# A minibinder against a Campylobacter GGDEF domain-containing protein

Let us begin with the surface to be covered: a helix and a neighbouring strand on a GGDEF domain-containing protein from Campylobacter, where hydrophobic side chains lay among charged and polar ones. Facing it was a minibinder of 72 residues. Every structure and binding effect here was computed, and none was measured.

The target sequence: NRRYFYQDIEEYVQTAEELDEPYAFAMLDIDHFKKINDTYGHDGGDKILKSLAKILTDNTKGSDVVARFGGEEFCVVLKKIAKEEAIKFFVNLRAKVAENVVMIKDKPVRVTVSIGISFGKGHCEIDDMLEAGDSALYVAKENGRNRVEIAL

The starting binder: QTAKEISEELRALAGSDELDAIIDALIEGKIDISEALNRIEAVAREQGHSQETIDDMFVLLVRLDSALKAEQ

Predicted starting complex, target first:
């Protein structure tokens, strides 16, 4: 749940800041998820959520954090990663999701995600990091969805 | 490494006027790093660049943006 997720991230962020260890945070949201549920039913939407969760876990390290934050929102923390490598990861993740096909009652269904990325720096507050990622996600949706935005 | 040196490497990988225009727009401040990344991805894939080359472009583009900000 959200409370457990915040506690877990705070502990890691505190440790990473103390060790001067680079890390990246991203907030992801499935584009037009309401339309998916309206078209294919709740069971269809659940298949999409499971497919995205699998893509995320298959492409991250066991030490990384992948969590479902809300109905169609996911959070990812990539540990021990340089800024340019994290950006490369998420730009490619967007493409993998866009190309992925989920079979719902024998119909091929594709979805896209919008992604907001933020980075930890020494002295960064966890709330600032989360807010930055969420704000970048909002910009990705405003700029046409199916895209990556990097927090200011 | 200077923004000039990074941009020269990036242009050598890009090898096209369309990709160079995106790099120019970032350097000139007409687009931000997020827009540059999304445009580079779309154009480079359409032009048939290998995933390895596209990945190198992403890394260089991020480094270029960082260097531009540091040199201001």
């Amino acid at each position: 749940n959200r409370r457990y997720f915040y506690q877990d991230i705070e502990e890691y962020v505190q440790t990473a800041e103390e060790l001067d260890e680079p890390y990246a945070f991203a907030m992801l949201d499935i584009d037009h998820f309401k339309k998916i549920n309206d078209t294919y039913g709740h069971d269809g939407g659940d298949k999409i959520l499971k497919s995205l969760a699998k893509i995320l876990t298959d492409n991250t390290k066991g030490s990384d954090v992948v969590a479902r934050f809300g109905g169609e929102e996911f959070c990812v923390v990539l540990k021990k990663i340089a800024k340019e490598e994290a950006i490369k990861f998420f730009v490619n993740l967007r493409a993998k999701v866009a190309e992925n096909v989920v079979m719902i009652k024998d119909k091929p269904v594709r979805v896209t995600v919008s992604i907001g990325i933020s980075f930890g720096k020494g002295h960064c507050e966890i709330d600032d990091m989360l807010e930055a990622g969420d704000s970048a996600l909002y910009v990705a949706k405003e700029n046409g969805r199916n895209r990556v935005e990097i927090a200011l | 490494q200077t923004a000039k040196e990074i941009s020269e490497e990036l242009r050598a990988l890009a090898g096209s006027d369309e990709l160079d225009a995106i790099i120019d727009a970032l350097i000139e401040g007409k687009i931000d790093i997020s827009e540059a990344l999304n445009r580079i991805e779309a154009v480079a894939r359409e032009q048939g660049h290998s995933q390895e080359t596209i990945d190198d472009m992403f890394v260089l583009l991020v480094r270029l943006d960082s260097a531009l900000k540091a040199e201001q």

The target's helix presented Glu84, Ile87, Lys88, Val91, Asn92 and Arg94, while its loop residue Arg147 led into the strand from Val148 to Ile150. The binder's third helix reached both strand and helix, and its fourth lay against the helix. Each step was compared with the parent sequence, meaning the best design up to that point.

## E41Q

In the E41Q variant, predicted recognition of the target was far poorer than in the parent sequence. The binder's Glu41, in helix 3, had rested on the target's Val91 and formed a salt bridge with Arg94. With glutamine, the binder could not be placed reliably. Glutamine has nearly the same shape but no charge, so we can infer that the salt bridge mattered.

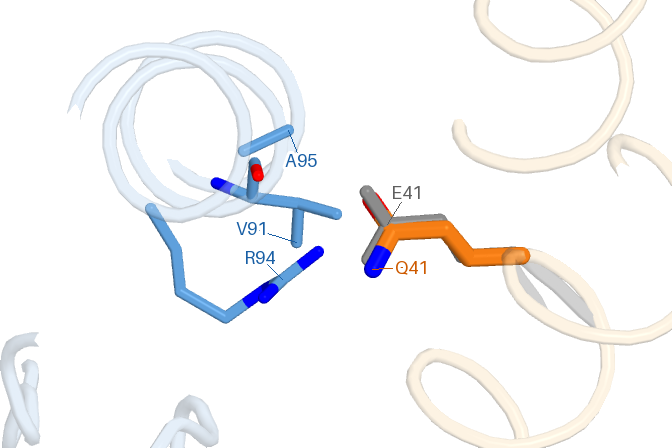
E41Q laid onto the earlier pose, with the old side chain gray, the new one orange and the target's Val91, Arg94 and Ala95 blue. Throughout, dashed lines are the polar contacts of just the one model drawn; the discussion ignores those that don't recur across predictions.

## F58Q

The computed binding outlook for F58Q was strongly negative. Phe58, in the binder's helix 4, had lain against the target's Lys88 and Val91, and the variant found no convincing position on the target. A polar amide was probably a poor partner for valine and the hydrocarbon stem of lysine.

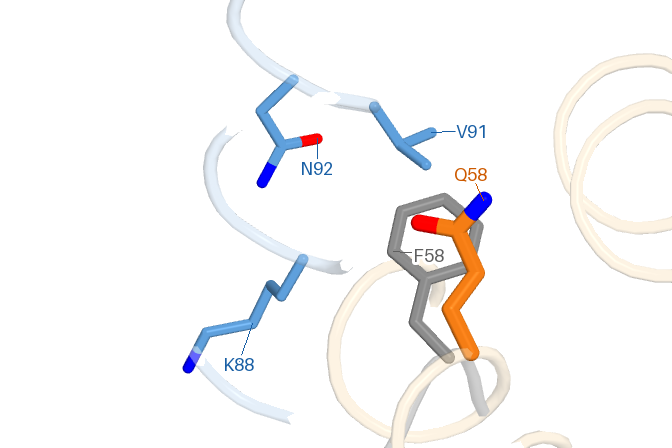
F58Q laid onto the earlier pose, beside the target's Lys88, Val91 and Asn92.

## V59I

The V59I variant was predicted to bind more tightly than the parent sequence. In helix 4, the binder's Val59 had touched only the target's Glu84, whereas isoleucine also reached Glu85 and Lys88. Remember that charged side chains have nonpolar stems, which the extra carbon plausibly covered better. This change was carried forward.

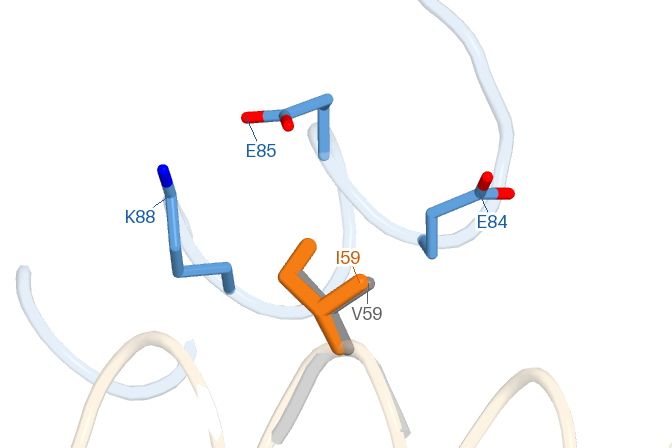
V59I with the target's Glu84, Glu85 and Lys88.

## N38D

N38D probably made no difference to modelled binding. The binder's Asn38, in helix 3, had leaned on the target's Arg147 and hydrogen-bonded to the backbone of Val148. Aspartate instead formed a salt bridge with the target's Lys88, in a different pose, so the tie told us little about the original hydrogen bond. Asn38 stayed.

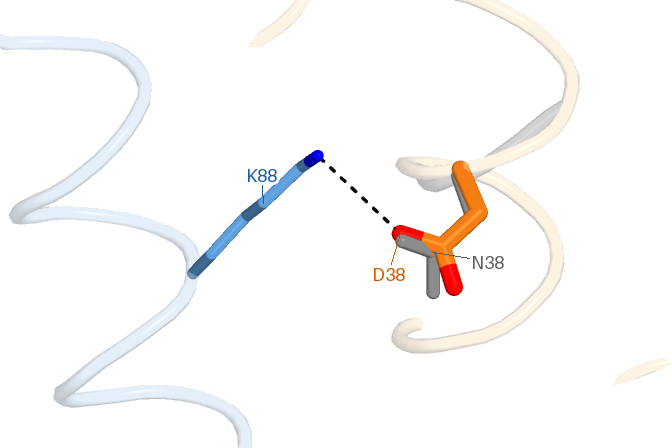
N38D and the target's Lys88, with the old binder laid onto the new pose.

## D17P

In silico, D17P lowered affinity for the target. Neither aspartate nor proline at this site in the binder's helix 2 made a lasting target contact, so the contacts did not explain the result. The pose did shift, and proline, which tends to disrupt helices, may have disturbed the fold.

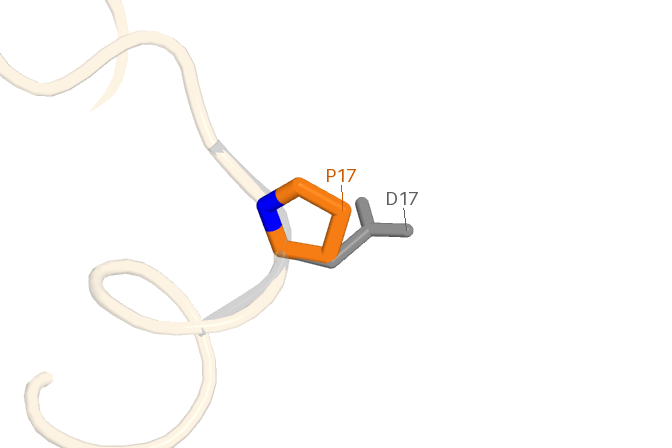
D17P with the old binder laid onto the new pose and no target residue near enough to draw.

## D55E

With D55E, modelled recognition was far poorer than in the parent sequence. The binder's Asp55, in helix 4, had touched the target's Lys88 and hydrogen-bonded to Asn92. Glutamate kept those contacts and also pressed against Asn92, while the binder's Arg45 lost its hydrogen bond to that residue. Since the charge was unchanged, the added length was the likely problem.

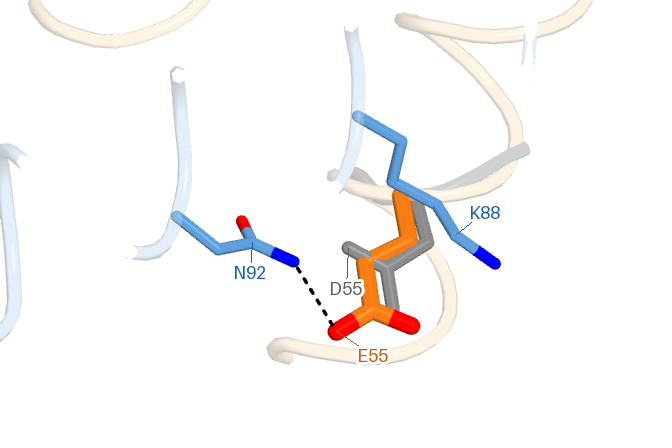
D55E with the target's Lys88 and Asn92.

## F58I

For F58I, the predicted binding outlook was strongly positive. Isoleucine at binder position 58 met the target's Lys88 and Val91, just as phenylalanine had, so the partners alone did not explain the gain. Taken with the glutamine result, it suggested a site that suited a hydrophobic group and fitted a compact, branched one better than a ring. Ile58 joined Ile59 in the parent sequence.

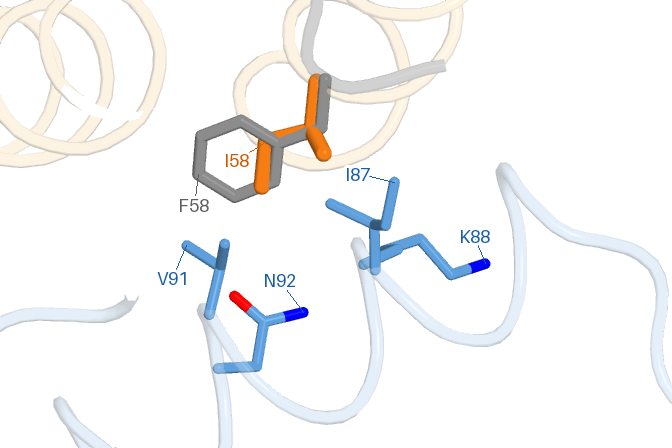
F58I with the target's Ile87, Lys88, Val91 and Asn92.

## V62A

The V62A variant was expected to bind much less tightly than the parent sequence. Val62, in the binder's helix 4, had covered the target's Glu84 and Ile87, but alanine reached only Glu84. Elsewhere in the binder, Ile58 settled against Ile87, Arg63 settled against Glu84, and Arg45 lost its hydrogen bond to the target's Asn92. The new packing apparently could not replace valine's hold on Ile87.

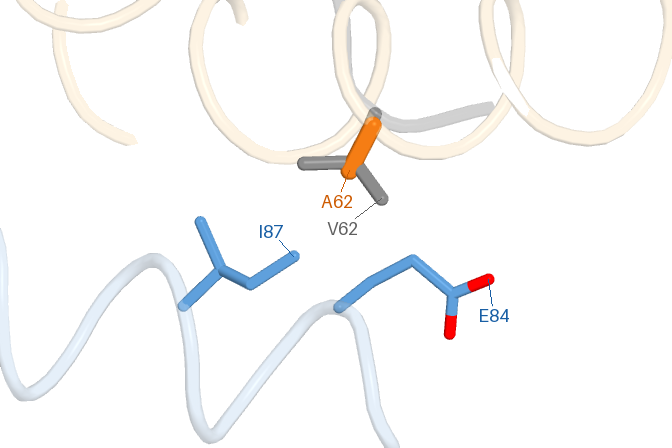
V62A with the target's Glu84 and Ile87.

## E41F

E41F probably impaired binding severely, according to the prediction. The binder's Glu41 contacts with the target's Val91 and Arg94 disappeared, and the phenylalanine lay against Glu84 in a different pose. As with glutamine, the missing negative charge was a likely cause, perhaps compounded by the bulky ring.

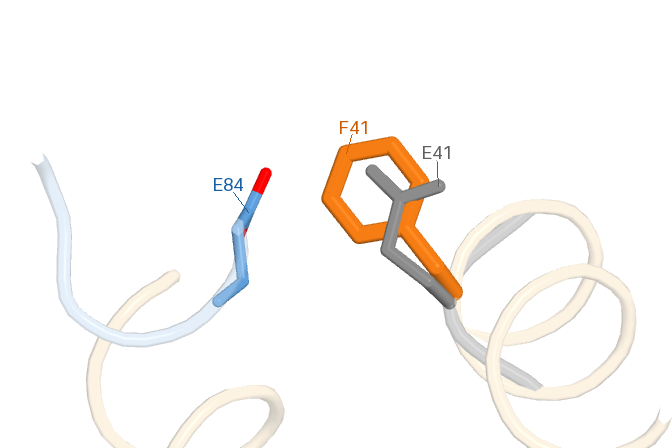
E41F and the target's Glu84, with the old binder laid onto the new pose.

## R45V

In silico, R45V left affinity about where it was. The binder's Arg45, in helix 3, had hydrogen-bonded to the target's Asn92 but also sat near the positive Arg94. Valine made no persistent contact. Either the bond was worth little, or relief from repulsion offset its loss. The change was not kept.

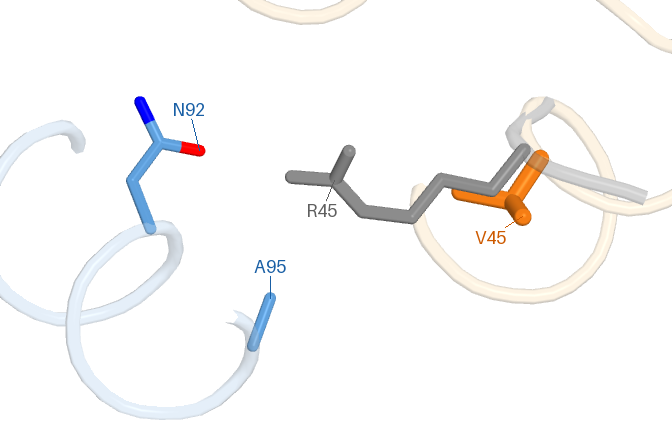
R45V with the target's Asn92 and Ala95.

## D55Y

In the D55Y variant, computed recognition fell far below that of the parent sequence. Like glutamate, tyrosine at binder position 55 kept aspartate's contacts with the target's Lys88 and Asn92 and added packing against Asn92. The binder's Arg45 exchanged its hydrogen bond to Asn92 for a salt bridge with the target's Glu99. Notice that added contacts did not mean a better fit: a larger side chain may again have crowded the site.

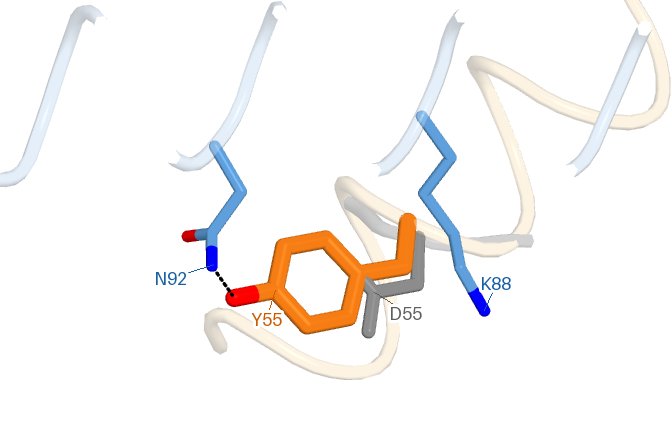
D55Y with the target's Lys88 and Asn92.

## Q51S

The modelled binding outlook for Q51S was neutral. Gln51, in the binder's helix 4, had hydrogen-bonded to the target's Asn92. The shorter serine held no regular contact, and the binder's Arg45 let go of Asn92 too, which suggested that these bonds contributed little. The parent sequence retained Gln51.

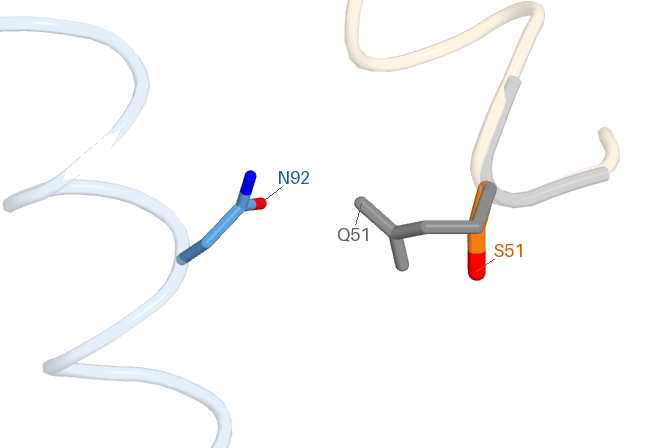
Q51S with the target's Asn92.

## I59K

The I59K variant was predicted to bind far less tightly than the parent sequence. The binder's Ile59 had nestled against the target's Glu84, Glu85 and Lys88. Lysine still touched Glu84 and Lys88 and formed a salt bridge with Glu85, but it put a positive charge beside Lys88. That repulsion, with the loss of branched hydrophobic packing, presumably outweighed the new bridge.

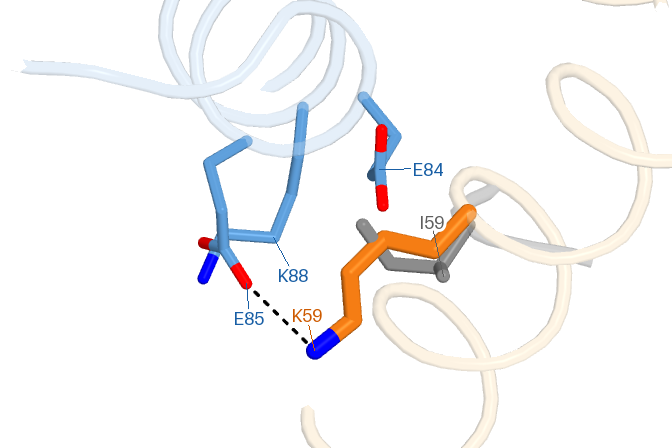
I59K with the target's Glu84, Glu85 and Lys88.

## D55G

D55G probably made no difference to computed binding. Glycine only grazed the target's Lys88 and lacked aspartate's hydrogen bond to Asn92. Meanwhile the binder's Leu37, Gln51 and Ile58 gained packing against the target's Ile150, Asn92 and Ile87, respectively, which may have compensated.

The binder's Arg45 lost its bond to Asn92 here too, so that loss hardly explained the glutamate and tyrosine results. Limited room at position 55 was a reading that fitted all three variants. Asp55 remained.

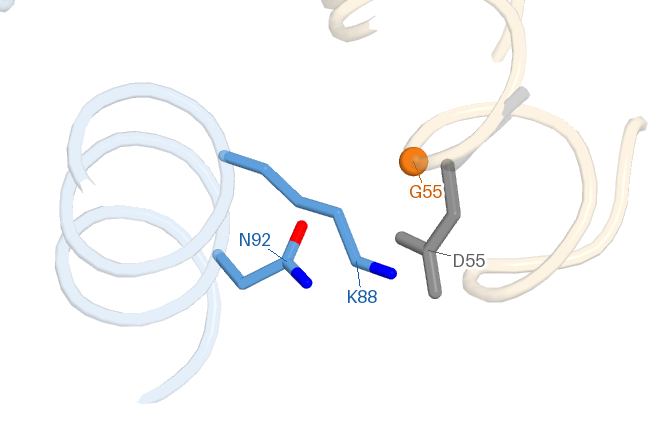
D55G with the target's Lys88 and Asn92.

## L37E

In silico, L37E sharply lowered affinity. Leu37, in the binder's helix 3, had sat against the target's Ile87, and with glutamate no dependable binding arrangement emerged. Burying a charge against a nonpolar surface is costly, and that was the likely difficulty.

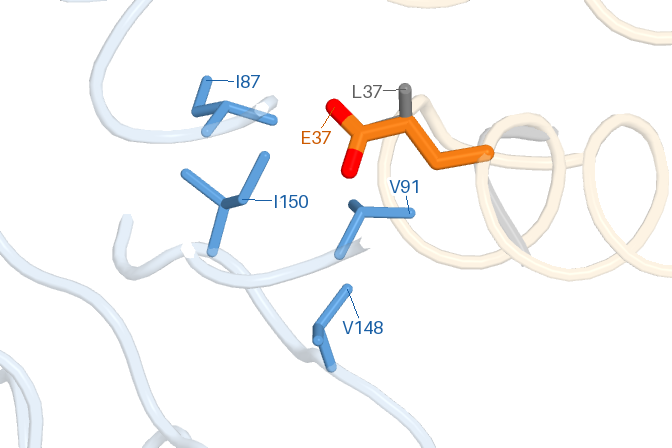
L37E laid onto the earlier pose, beside the target's Ile87, Val91, Val148 and Ile150.

## E35D

With E35D, predicted recognition about equalled that of the parent sequence. Both glutamate and aspartate at this site in the binder's helix 3 formed a salt bridge with the target's Arg147, whose flexible side chain could presumably accommodate either length. The change was not adopted.

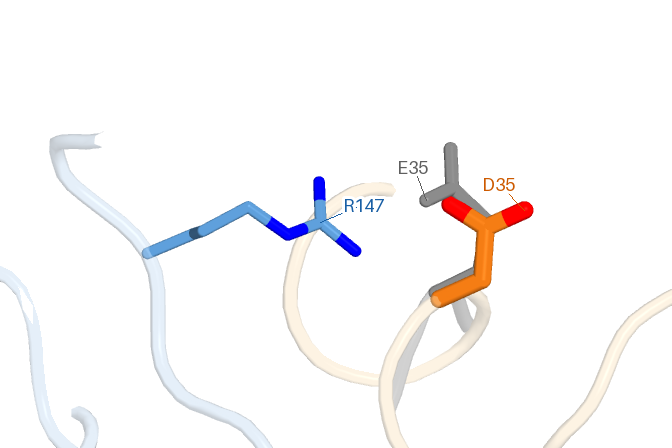
E35D with the target's Arg147.

## The resulting design and what the predictions favored

The best design was V59I+F58I, predicted to bind far better than the starting binder, with a confidently modelled interface.

Its sequence: QTAKEISEELRALAGSDELDAIIDALIEGKIDISEALNRIEAVAREQGHSQETIDDMIILLVRLDSALKAEQ

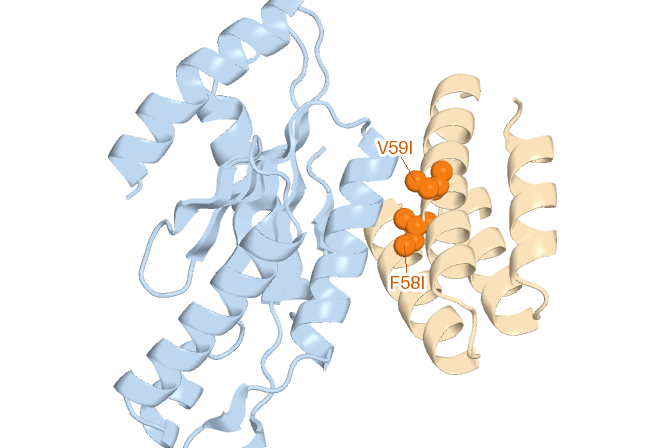
The whole final complex, with the target pale blue, the binder pale orange and the side chains changed by V59I+F58I as orange spheres.

So what did this target want? The predictions favored a hydrophobic centre on the binder: Leu37 and Val62 against the target's Ile87, Ile58 against Lys88 and Val91, and Ile59 against Glu84, Glu85 and Lys88. Beside it, they favored glutamate at binder position 41, paired with the target's Arg94.

Other binder positions were more forgiving. Either acid served at 35, the hydrogen bonds from 45 and 51 appeared dispensable, and 55 accepted aspartate or glycine. What the predictions argued against was a polar or charged replacement in the hydrophobic centre, a smaller side chain at 62, a neutral one at 41, a larger one at 55, or proline at 17.